The SprT-like domain-containing protein posed a problem of mixed chemistry. Its site combined helices, where exposed leucine, isoleucine and methionine lay among glutamates and histidines, with a short loop and strand offering aromatic rings and open backbone. A binder had to cover the nonpolar patches while accommodating the charges between them. Every statement here about structure or binding comes from computation, not experiment.

Target sequence: MLYLETTGYNYSQRRCEDIVLWFVAKYLPRHKLDITVNHRGLLREGVYGWCTVQDCDHRPRAFEIELHNRMDPILYTQTLLHELWHVYQHVKGNLKDKGSKRFWKGTDYSLADYSNQPWELEAMEMEIKLYHCYIGLGPESHGKGTPFPNRLTSS

Starting nanobody (VHH): QVQLQESGGGLVQAGGSLRLSCAASGSLSSYLGSGWYRQAPGKEREFVATILSNGKTLYADSVKGRFTISRDNAKNTVYLQMNSLKPEDTAVYYCAVRGPGDGGRYSRFIYWGQGTQVTVSS

The two are predicted to dock like this:
Amino acid sequence: MLYLETTGYNYSQRRCEDIVLWFVAKYLPRHKLDITVNHRGLLREGVYGWCTVQDCDHRPRAFEIELHNRMDPILYTQTLLHELWHVYQHVKGNLKDKGSKRFWKGTDYSLADYSNQPWELEAMEMEIKLYHCYIGLGPESHGKGTPFPNRLTSS
Amino acid sequence: QVQLQESGGGLVQAGGSLRLSCAASGSLSSYLGSGWYRQAPGKEREFVATILSNGKTLYADSVKGRFTISRDNAKNTVYLQMNSLKPEDTAVYYCAVRGPGDGGRYSRFIYWGQGTQVTVSS
Repeated sequence: MLYLETTGYNYSQRRCEDIVLWFVAKYLPRHKLDITVNHRGLLREGVYGWCTVQDCDHRPRAFEIELHNRMDPILYTQTLLHELWHVYQHVKGNLKDKGSKRFWKGTDYSLADYSNQPWELEAMEMEIKLYHCYIGLGPESHGKGTPFPNRLTSS
Repeated sequence: QVQLQESGGGLVQAGGSLRLSCAASGSLSSYLGSGWYRQAPGKEREFVATILSNGKTLYADSVKGRFTISRDNAKNTVYLQMNSLKPEDTAVYYCAVRGPGDGGRYSRFIYWGQGTQVTVSS
């Protein structure tokens, strides 16, 4: 069961909902999740997106995703899928926060530079792969796009 | 903020080859990945290839086996070797780098080049 809330400005609510519902149905179909996707200006913070655990326990199931507003559709979709992959990493227990420390598969990577963070490397790879799957494996020269799952809404 | 300059585009006959270059103003080894997207007239921009900071490469299915991405960290340059070119490869090719934002320590920015035209005639 997925509780999904979308907020903010200068975004497509339908695009956001379609991507999140597709992702959860395909990769996290058996989890009870609470996801908020907030859209605001993020350029001063030096990012296009954030993923933050909201319930702060050892089995996180509540997340906030923040996305920069005013992104073109490809950048928006890749950024949202990147942050959704962080949800996946947390839910599966591969990525864990404990105070100021961050663990990857049980190892403390808190001091790793951005380009050496294994969760970011995985998310970069997956945003590309997930984007390709979401849009039906590329340009219109491939058959029809992948059907979207039915929307899931509940708490 | 990183600046990206593409070069190597042009007109080529089908079956031919081109090598695209993208020179970066900053160290490419500090970014998660660098790569190429393309946009044909009337179509959405699409992924072509990327090379990640750990050396892993990813390709769109439509170019796999024909295109090869590589990186020269000493020159801060990423290359796209395009072989067996087809008319459907005709597009503007954009260099893209995923990495730190302007002045930020935490970033999931994509920086784009201005694009270089590749035209493949039959």

Numbering runs sequentially along each chain rather than by an antibody scheme, and residues belong to the binder unless marked as the target's. At the start, the CDR1 and CDR2 loops lay against the helix bearing target Met124 and Glu125. CDR3 reached the loop and strand around target Tyr48 and set Arg108 between target Glu83 and Glu120. Each trial was compared with the parent sequence, meaning the best design up to that point.

## Trial 1: Ser53 and Phe109

This trial put tryptophan in place of Ser53, which hydrogen-bonded to the backbone of target Ser115, and isoleucine in place of Phe109, which rested against target Leu43, Gly46, Val47 and Tyr48. Predicted binding was sharply down. No reliable binding arrangement emerged, and the effects of the two changes could not be separated.

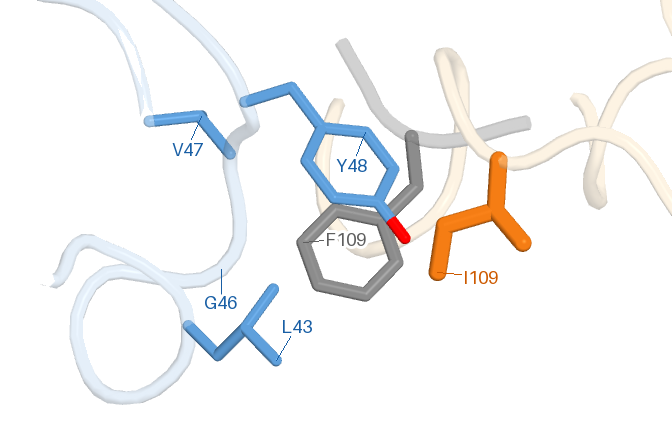
Isoleucine in place of Phe109 near target Leu43, Gly46, Val47 and Tyr48, with the old side chain gray, the new one orange and target residues blue. Here and below, any dashes link polar atoms that lie close in one sampled model; some don't hold up in repeat predictions, and the text doesn't count them.

## Trial 2: Leu32 and Arg108

Phenylalanine in place of Leu32 came with serine in place of Arg108. The leucine had nestled among target Tyr114, Glu120, Leu121 and Met124, while the arginine had made salt bridges to target Glu83 and Glu120. The modelled effect on binding was strongly detrimental. The complex could not be placed with confidence; crowding at 32 or lost interactions at 108 may have been responsible.

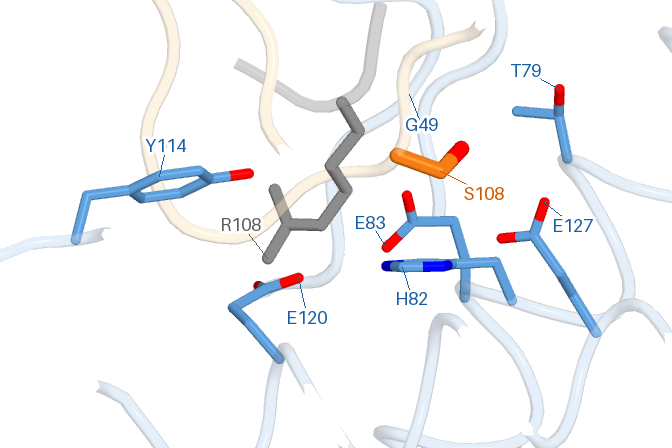
Serine in place of Arg108, with target His82, Glu83 and Glu120.

## Trial 3: Ser53

Tyrosine in place of Ser53 was tried alone, replacing the hydrogen-bond partner of the target Ser115 backbone. In summary, the prediction was a large setback. Again no dependable complex emerged. Together with the tryptophan variant, this suggested little room for a bulky ring here.

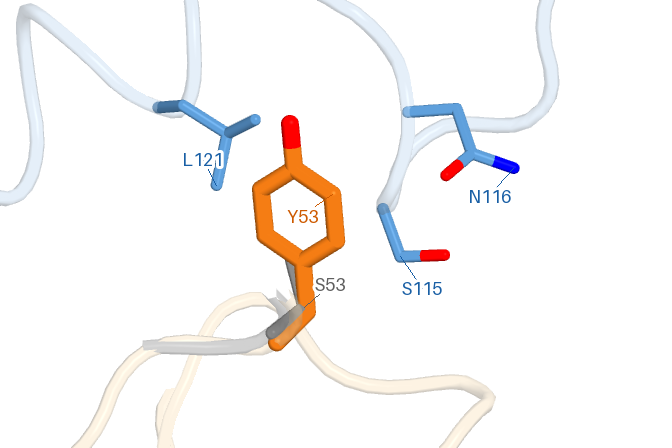
Tyrosine in place of Ser53, overlaid on the earlier pose beside target Ser115, Asn116 and Leu121.

## Trial 4: Ile110

Threonine in place of Ile110 altered a side chain that lay against target Leu75. Computed binding was up by a wide margin, and this became the parent sequence. The binder repositioned, leaving Thr110 just grazing target Tyr48. Ser107 lost its backbone hydrogen bond to target Tyr114, and Arg108 its packing against target His82. A smaller, more polar residue may have let CDR3 settle differently, but the contacts did not explain the gain.

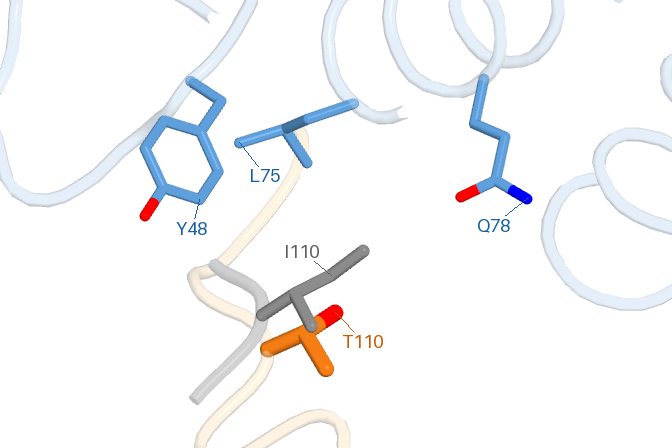
Threonine in place of Ile110, with target Tyr48, Leu75 and Gln78.

## Trial 5: Asp102

Proline in place of Asp102 changed a CDR3 residue with no lasting target contact. The effect on predicted binding was detrimental. Pro102 brushed target Gly46, and in a shifted pose Arg108 engaged target His82 and Glu83. Proline restricts the backbone, and that may have suited this version of the loop poorly.

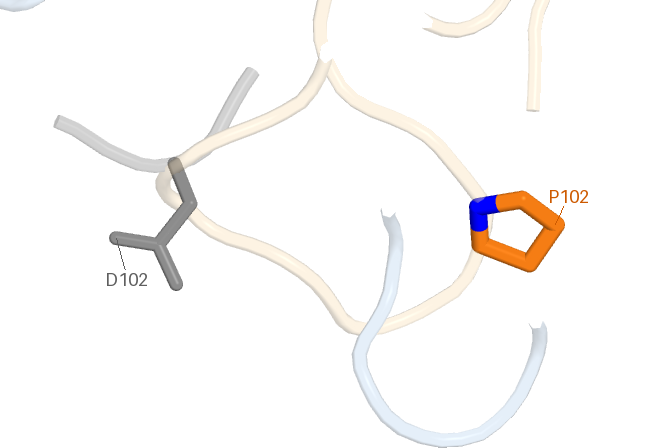
Proline in place of Asp102, with the old binder overlaid on the new pose and no target residue close enough to draw.

## Trial 6: Gly104

Leucine in place of Gly104 added a side chain where nothing had consistently met the target. The computed call was that binding was down. Leu104 only skimmed target Gly46. As the binder moved, Tyr106 reached target Tyr114 and Arg108 paired with target Glu83, but Leu32 left target Ser115. The loop may have needed glycine's flexibility.

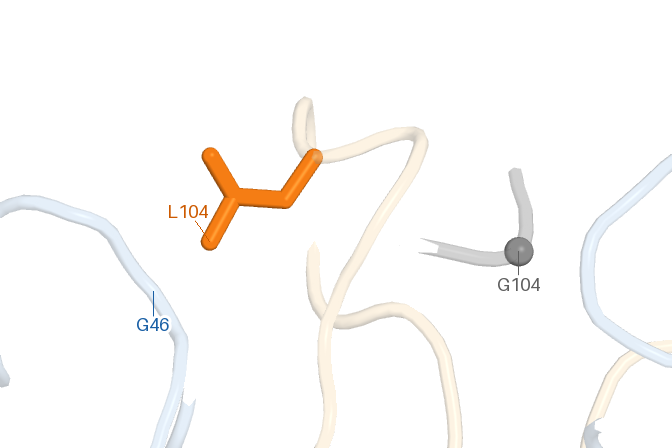
Leucine in place of Gly104 near target Gly46, with the old binder overlaid on the new pose.

## Trial 7: Asp102 and Phe109

Proline in place of Asp102, which had no regular partner, was combined with alanine in place of Phe109, which covered target Leu43 and Gly46 through Tyr48. The pair amounted to a major predicted setback. The pose shifted, with Pro102 only glancing off target Glu45 and Ala109 off target Gly46. Losing the ring's broad packing was a plausible cost, though the proline may have contributed.

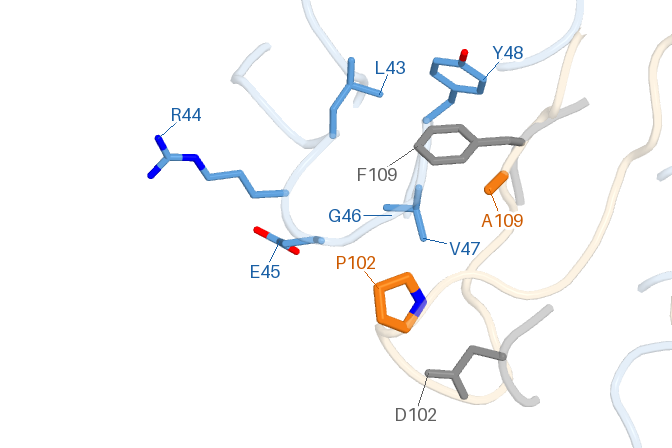
Alanine in place of Phe109 and proline in place of Asp102, along target Leu43 through Tyr48.

## Trial 8: Arg108

Tyrosine in place of Arg108 replaced a residue that, in this parent sequence, leaned on target Tyr114. Modelled binding went down. In a new pose, Tyr108 made backbone-to-backbone hydrogen bonds with target Tyr48 and Gly49, hydrogen-bonded to target Thr79 and Glu127, and pressed against target His82. These added contacts did not explain the decline, though fitting a rigid ring may have carried a cost.

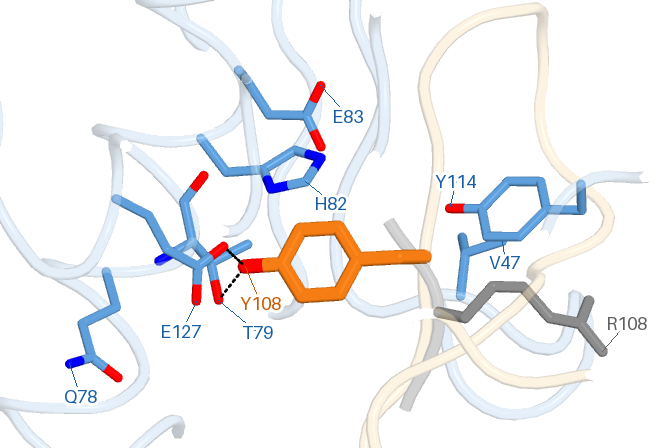
Tyrosine in place of Arg108, with target Thr79, His82, Tyr114 and Glu127.

## Trial 9: Ser107

Glutamate in place of Ser107 changed a residue whose backbone hydrogen-bonded to that of target Gly49. The predicted effect on binding was favorable, and Glu107 joined Thr110 in the parent sequence. The binder shifted so that Glu107 lay against target Gly46 and Ser53 against target Ser115. No new salt bridge appeared, so the benefit may have come from repositioning rather than charge pairing.

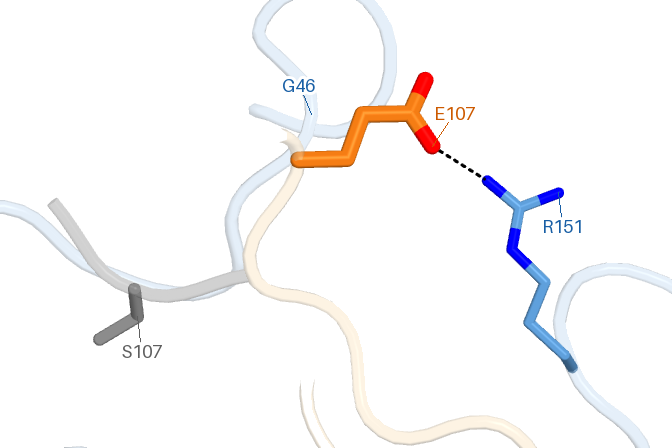
Glutamate in place of Ser107 near target Gly46 and Arg151, with the old binder overlaid on the new pose.

## Trial 10: Asp102 alongside Glu107

Proline in place of Asp102 was tried in the updated parent sequence, where the aspartate still lacked a stable target contact. The computed verdict was a large setback. Pro102 found no partner either, while Glu44 lost target Ile74, Arg98 lost target Tyr114 and Phe109 lost target Tyr48. The backbone constraint seemed to disturb packing well beyond its own position.

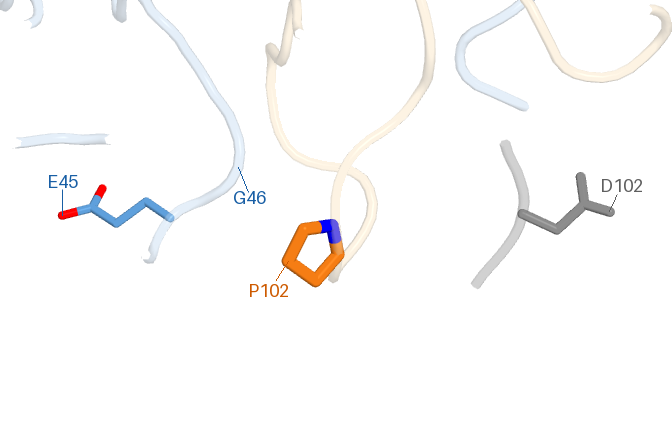
Proline in place of Asp102 near target Glu45 and Gly46, with the old binder overlaid on the new pose.

## Trial 11: Phe109

Tyrosine in place of Phe109 added a hydroxyl to the ring covering target Leu43, Gly46, Val47 and Tyr48. Expected binding was steeply down. Of those four, Tyr109 kept only target Leu43, and the pose shifted, parting Arg98 from target Tyr114. The patch probably could not accommodate the hydroxyl's extra length or polarity.

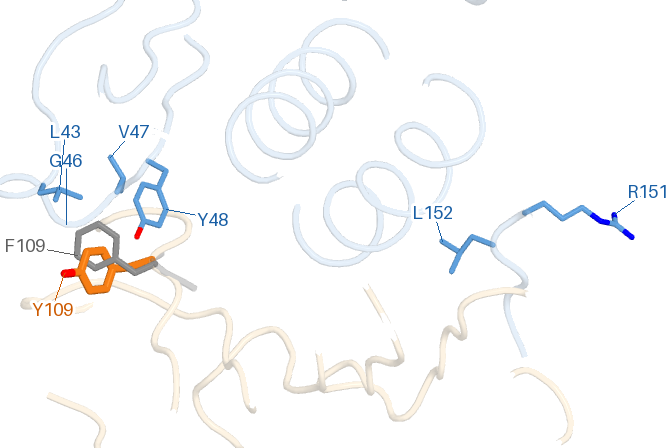
Tyrosine in place of Phe109, with target Leu43, Gly46, Val47 and Tyr48.

## Trial 12: Asp102 and Arg108

Proline in place of Asp102, still without a steady partner, came with leucine in place of Arg108. The arginine had touched target Val47 and Tyr114, shared a backbone hydrogen bond with target Gly46 and formed a salt bridge with target Glu120. The effect on modelled binding was favorable, and both changes entered the parent sequence.

In the shifted complex, Leu108 lay against target His82 and paired its backbone with target Tyr48 and Gly49, while Pro102 met target Gly46. Proline alone had fared badly in the same parent sequence, so leucine made the difference. A compact nonpolar side chain may have fitted beside the histidine while letting the backbones align.

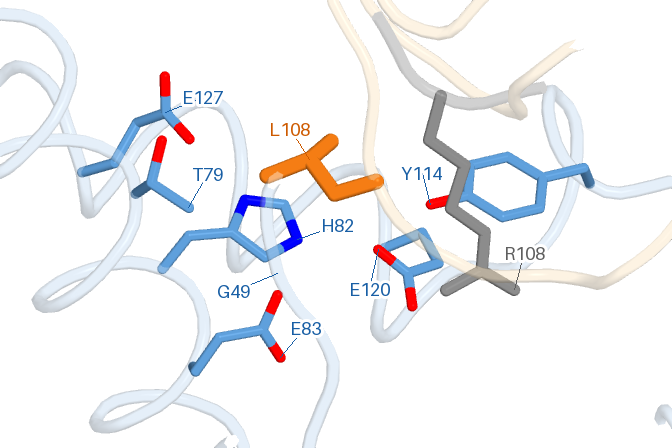
Leucine in place of Arg108, with target Gly49, His82, Glu83 and Glu120.

## Trial 13: Leu108 and Thr110

Arginine in place of Leu108 and isoleucine in place of Thr110 restored two starting residues. Leu108 had engaged target Tyr48, Gly49 and His82, and Thr110 had rested on target Tyr48. Overall, this was a severe predicted setback. Both positions kept their packing, but the backbone bond to target Gly49 disappeared, as did the salt bridge from Arg45 to target Asp72. Poorer backbone pairing may have mattered, though neither change was isolated.

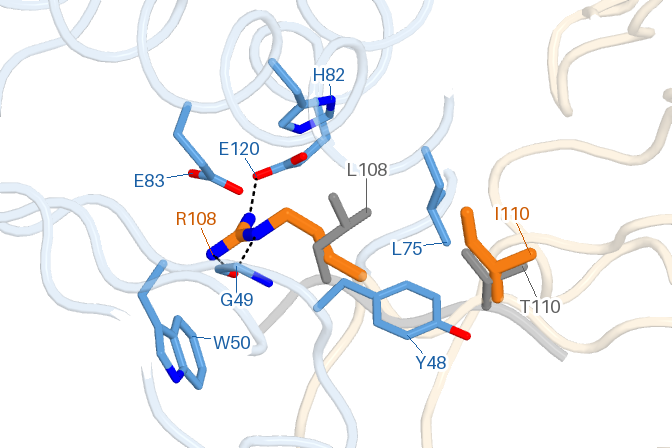
Arginine in place of Leu108 and isoleucine in place of Thr110, with target Tyr48, Gly49, Leu75 and His82.

## Trial 14: Leu58

Phenylalanine in place of Leu58 enlarged a CDR2 side chain lying on target Glu125 and Ile128. Binding was predicted to be down. Phe58 kept both contacts and added target Lys129, so lost contact was not the explanation. A flat ring may have matched this partly charged helical surface less well.

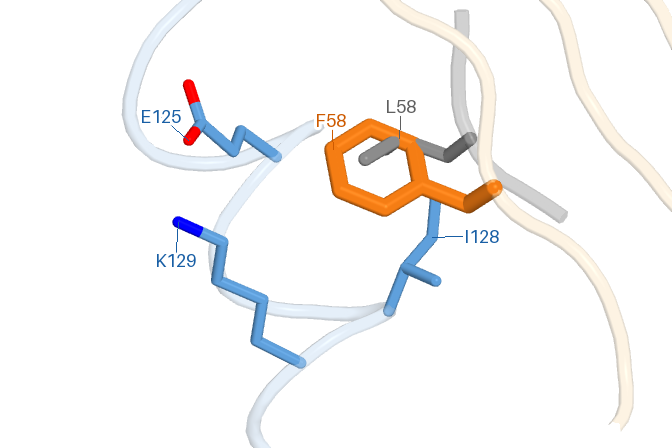
Phenylalanine in place of Leu58, with target Glu125, Ile128 and Lys129.

## Trial 15: Ser29

Lysine in place of Ser29 changed a CDR1 residue whose backbone hydrogen-bonded to target Ser115. The computed effect on binding was essentially neutral, and the change was not kept. Lys29 retained the bond, although Arg45 lost its salt bridge to target Asp72. A contact made through the backbone probably left the side chain free to vary.

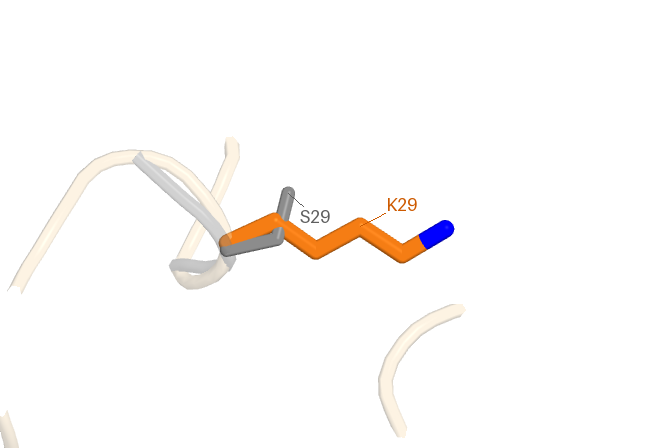
Lysine in place of Ser29, with no target residue near enough to draw.

## Trial 16: Leu52 and Lys56

Phenylalanine in place of Leu52, which sat against target Met124 and Glu125, accompanied leucine in place of Lys56, which formed a salt bridge with target Glu125. In sum, the model indicated a setback. Phe52 kept both neighbors, but Leu56 had no lasting contact, and Trp112 left target Leu75. The missing charge pair was a plausible cause, although neither change was tested alone.

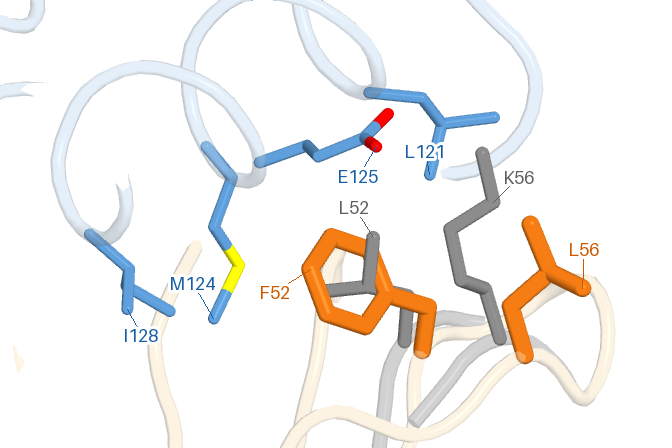
Phenylalanine in place of Leu52 and leucine in place of Lys56, with target Leu121, Met124, Glu125 and Ile128.

## Trial 17: Ser30

Asparagine in place of Ser30 altered a residue in faint contact with target Ser115. Predicted binding was about flat, so the parent sequence stood. Asn30 made the same marginal contact, and Arg45 gained packing against target Ile74. This position seemed too peripheral for a modest polar swap to matter.

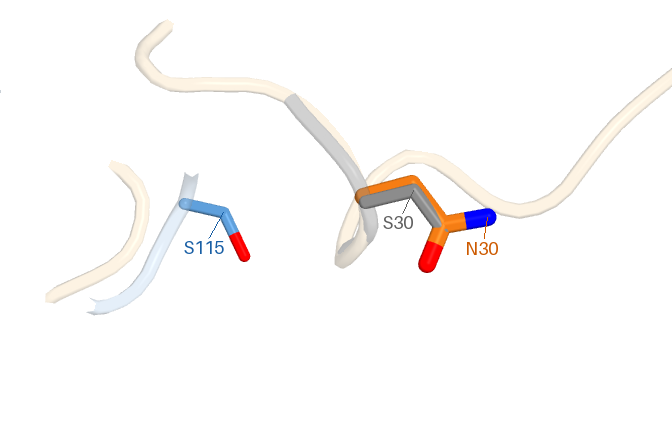
Asparagine in place of Ser30, beside target Ser115.

## Trial 18: Leu108 and Phe109

Arginine in place of Leu108 was paired with methionine in place of Phe109. Between them, the old residues had engaged target Leu43, Gly46 through Gly49, and His82. The expected effect on binding was strongly detrimental. Met109 preserved the ring's contacts, and Arg108 reached target Thr79 and formed a salt bridge with target Glu127, but the backbone bonds to target Tyr48 and Gly49 were gone. That loss may have outweighed the new charge pair, though methionine could also have contributed.

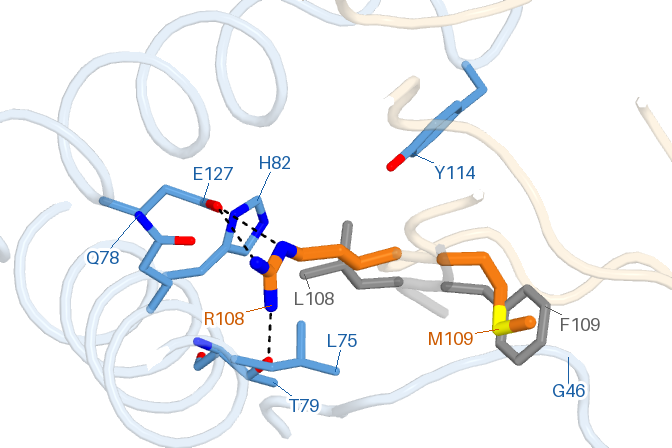
Arginine in place of Leu108 and methionine in place of Phe109, with target Gly46, Thr79, His82 and Glu127.

## The resulting design

The best design came from trial 12 and carried proline in place of Asp102, glutamate in place of Ser107, leucine in place of Arg108 and threonine in place of Ile110. It was predicted to bind far better than the start, with a confidently modelled interface.

Final sequence: QVQLQESGGGLVQAGGSLRLSCAASGSLSSYLGSGWYRQAPGKEREFVATILSNGKTLYADSVKGRFTISRDNAKNTVYLQMNSLKPEDTAVYYCAVRGPGPGGRYELFTYWGQGTQVTVSS

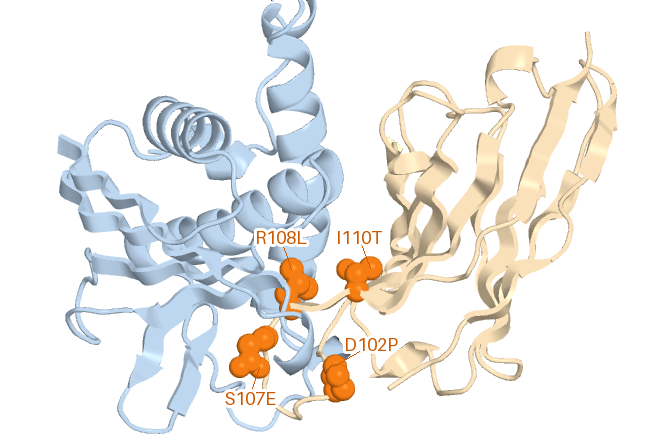
The whole final complex, with the target pale blue, the binder pale orange and side chains that differ from the start as orange spheres.

## What the target wanted

Along the target's loop and strand, the predictions favored phenylalanine at 109, covering target Leu43 and Gly46 through Tyr48, and leucine at 108, lying against target His82 with its backbone paired to target Tyr48 and Gly49. Beside them, they preferred threonine at 110 and glutamate at 107, which ended up against target Val47 and Trp50.

On the helices, they favored keeping leucines at 32, 52 and 58, a small serine at 53, and lysine at 56 opposite target Glu125. Arg98 and Arg45, never varied, supplied salt bridges to target Glu127 and Asp72, respectively.

The predictions argued against aromatic rings at 53, 58 and 108, tyrosine at 109, leucine at 104, and proline at 102 while arginine occupied 108. Despite the nearby glutamates, they rewarded a compact fit with backbone pairing at 108 over salt bridges there.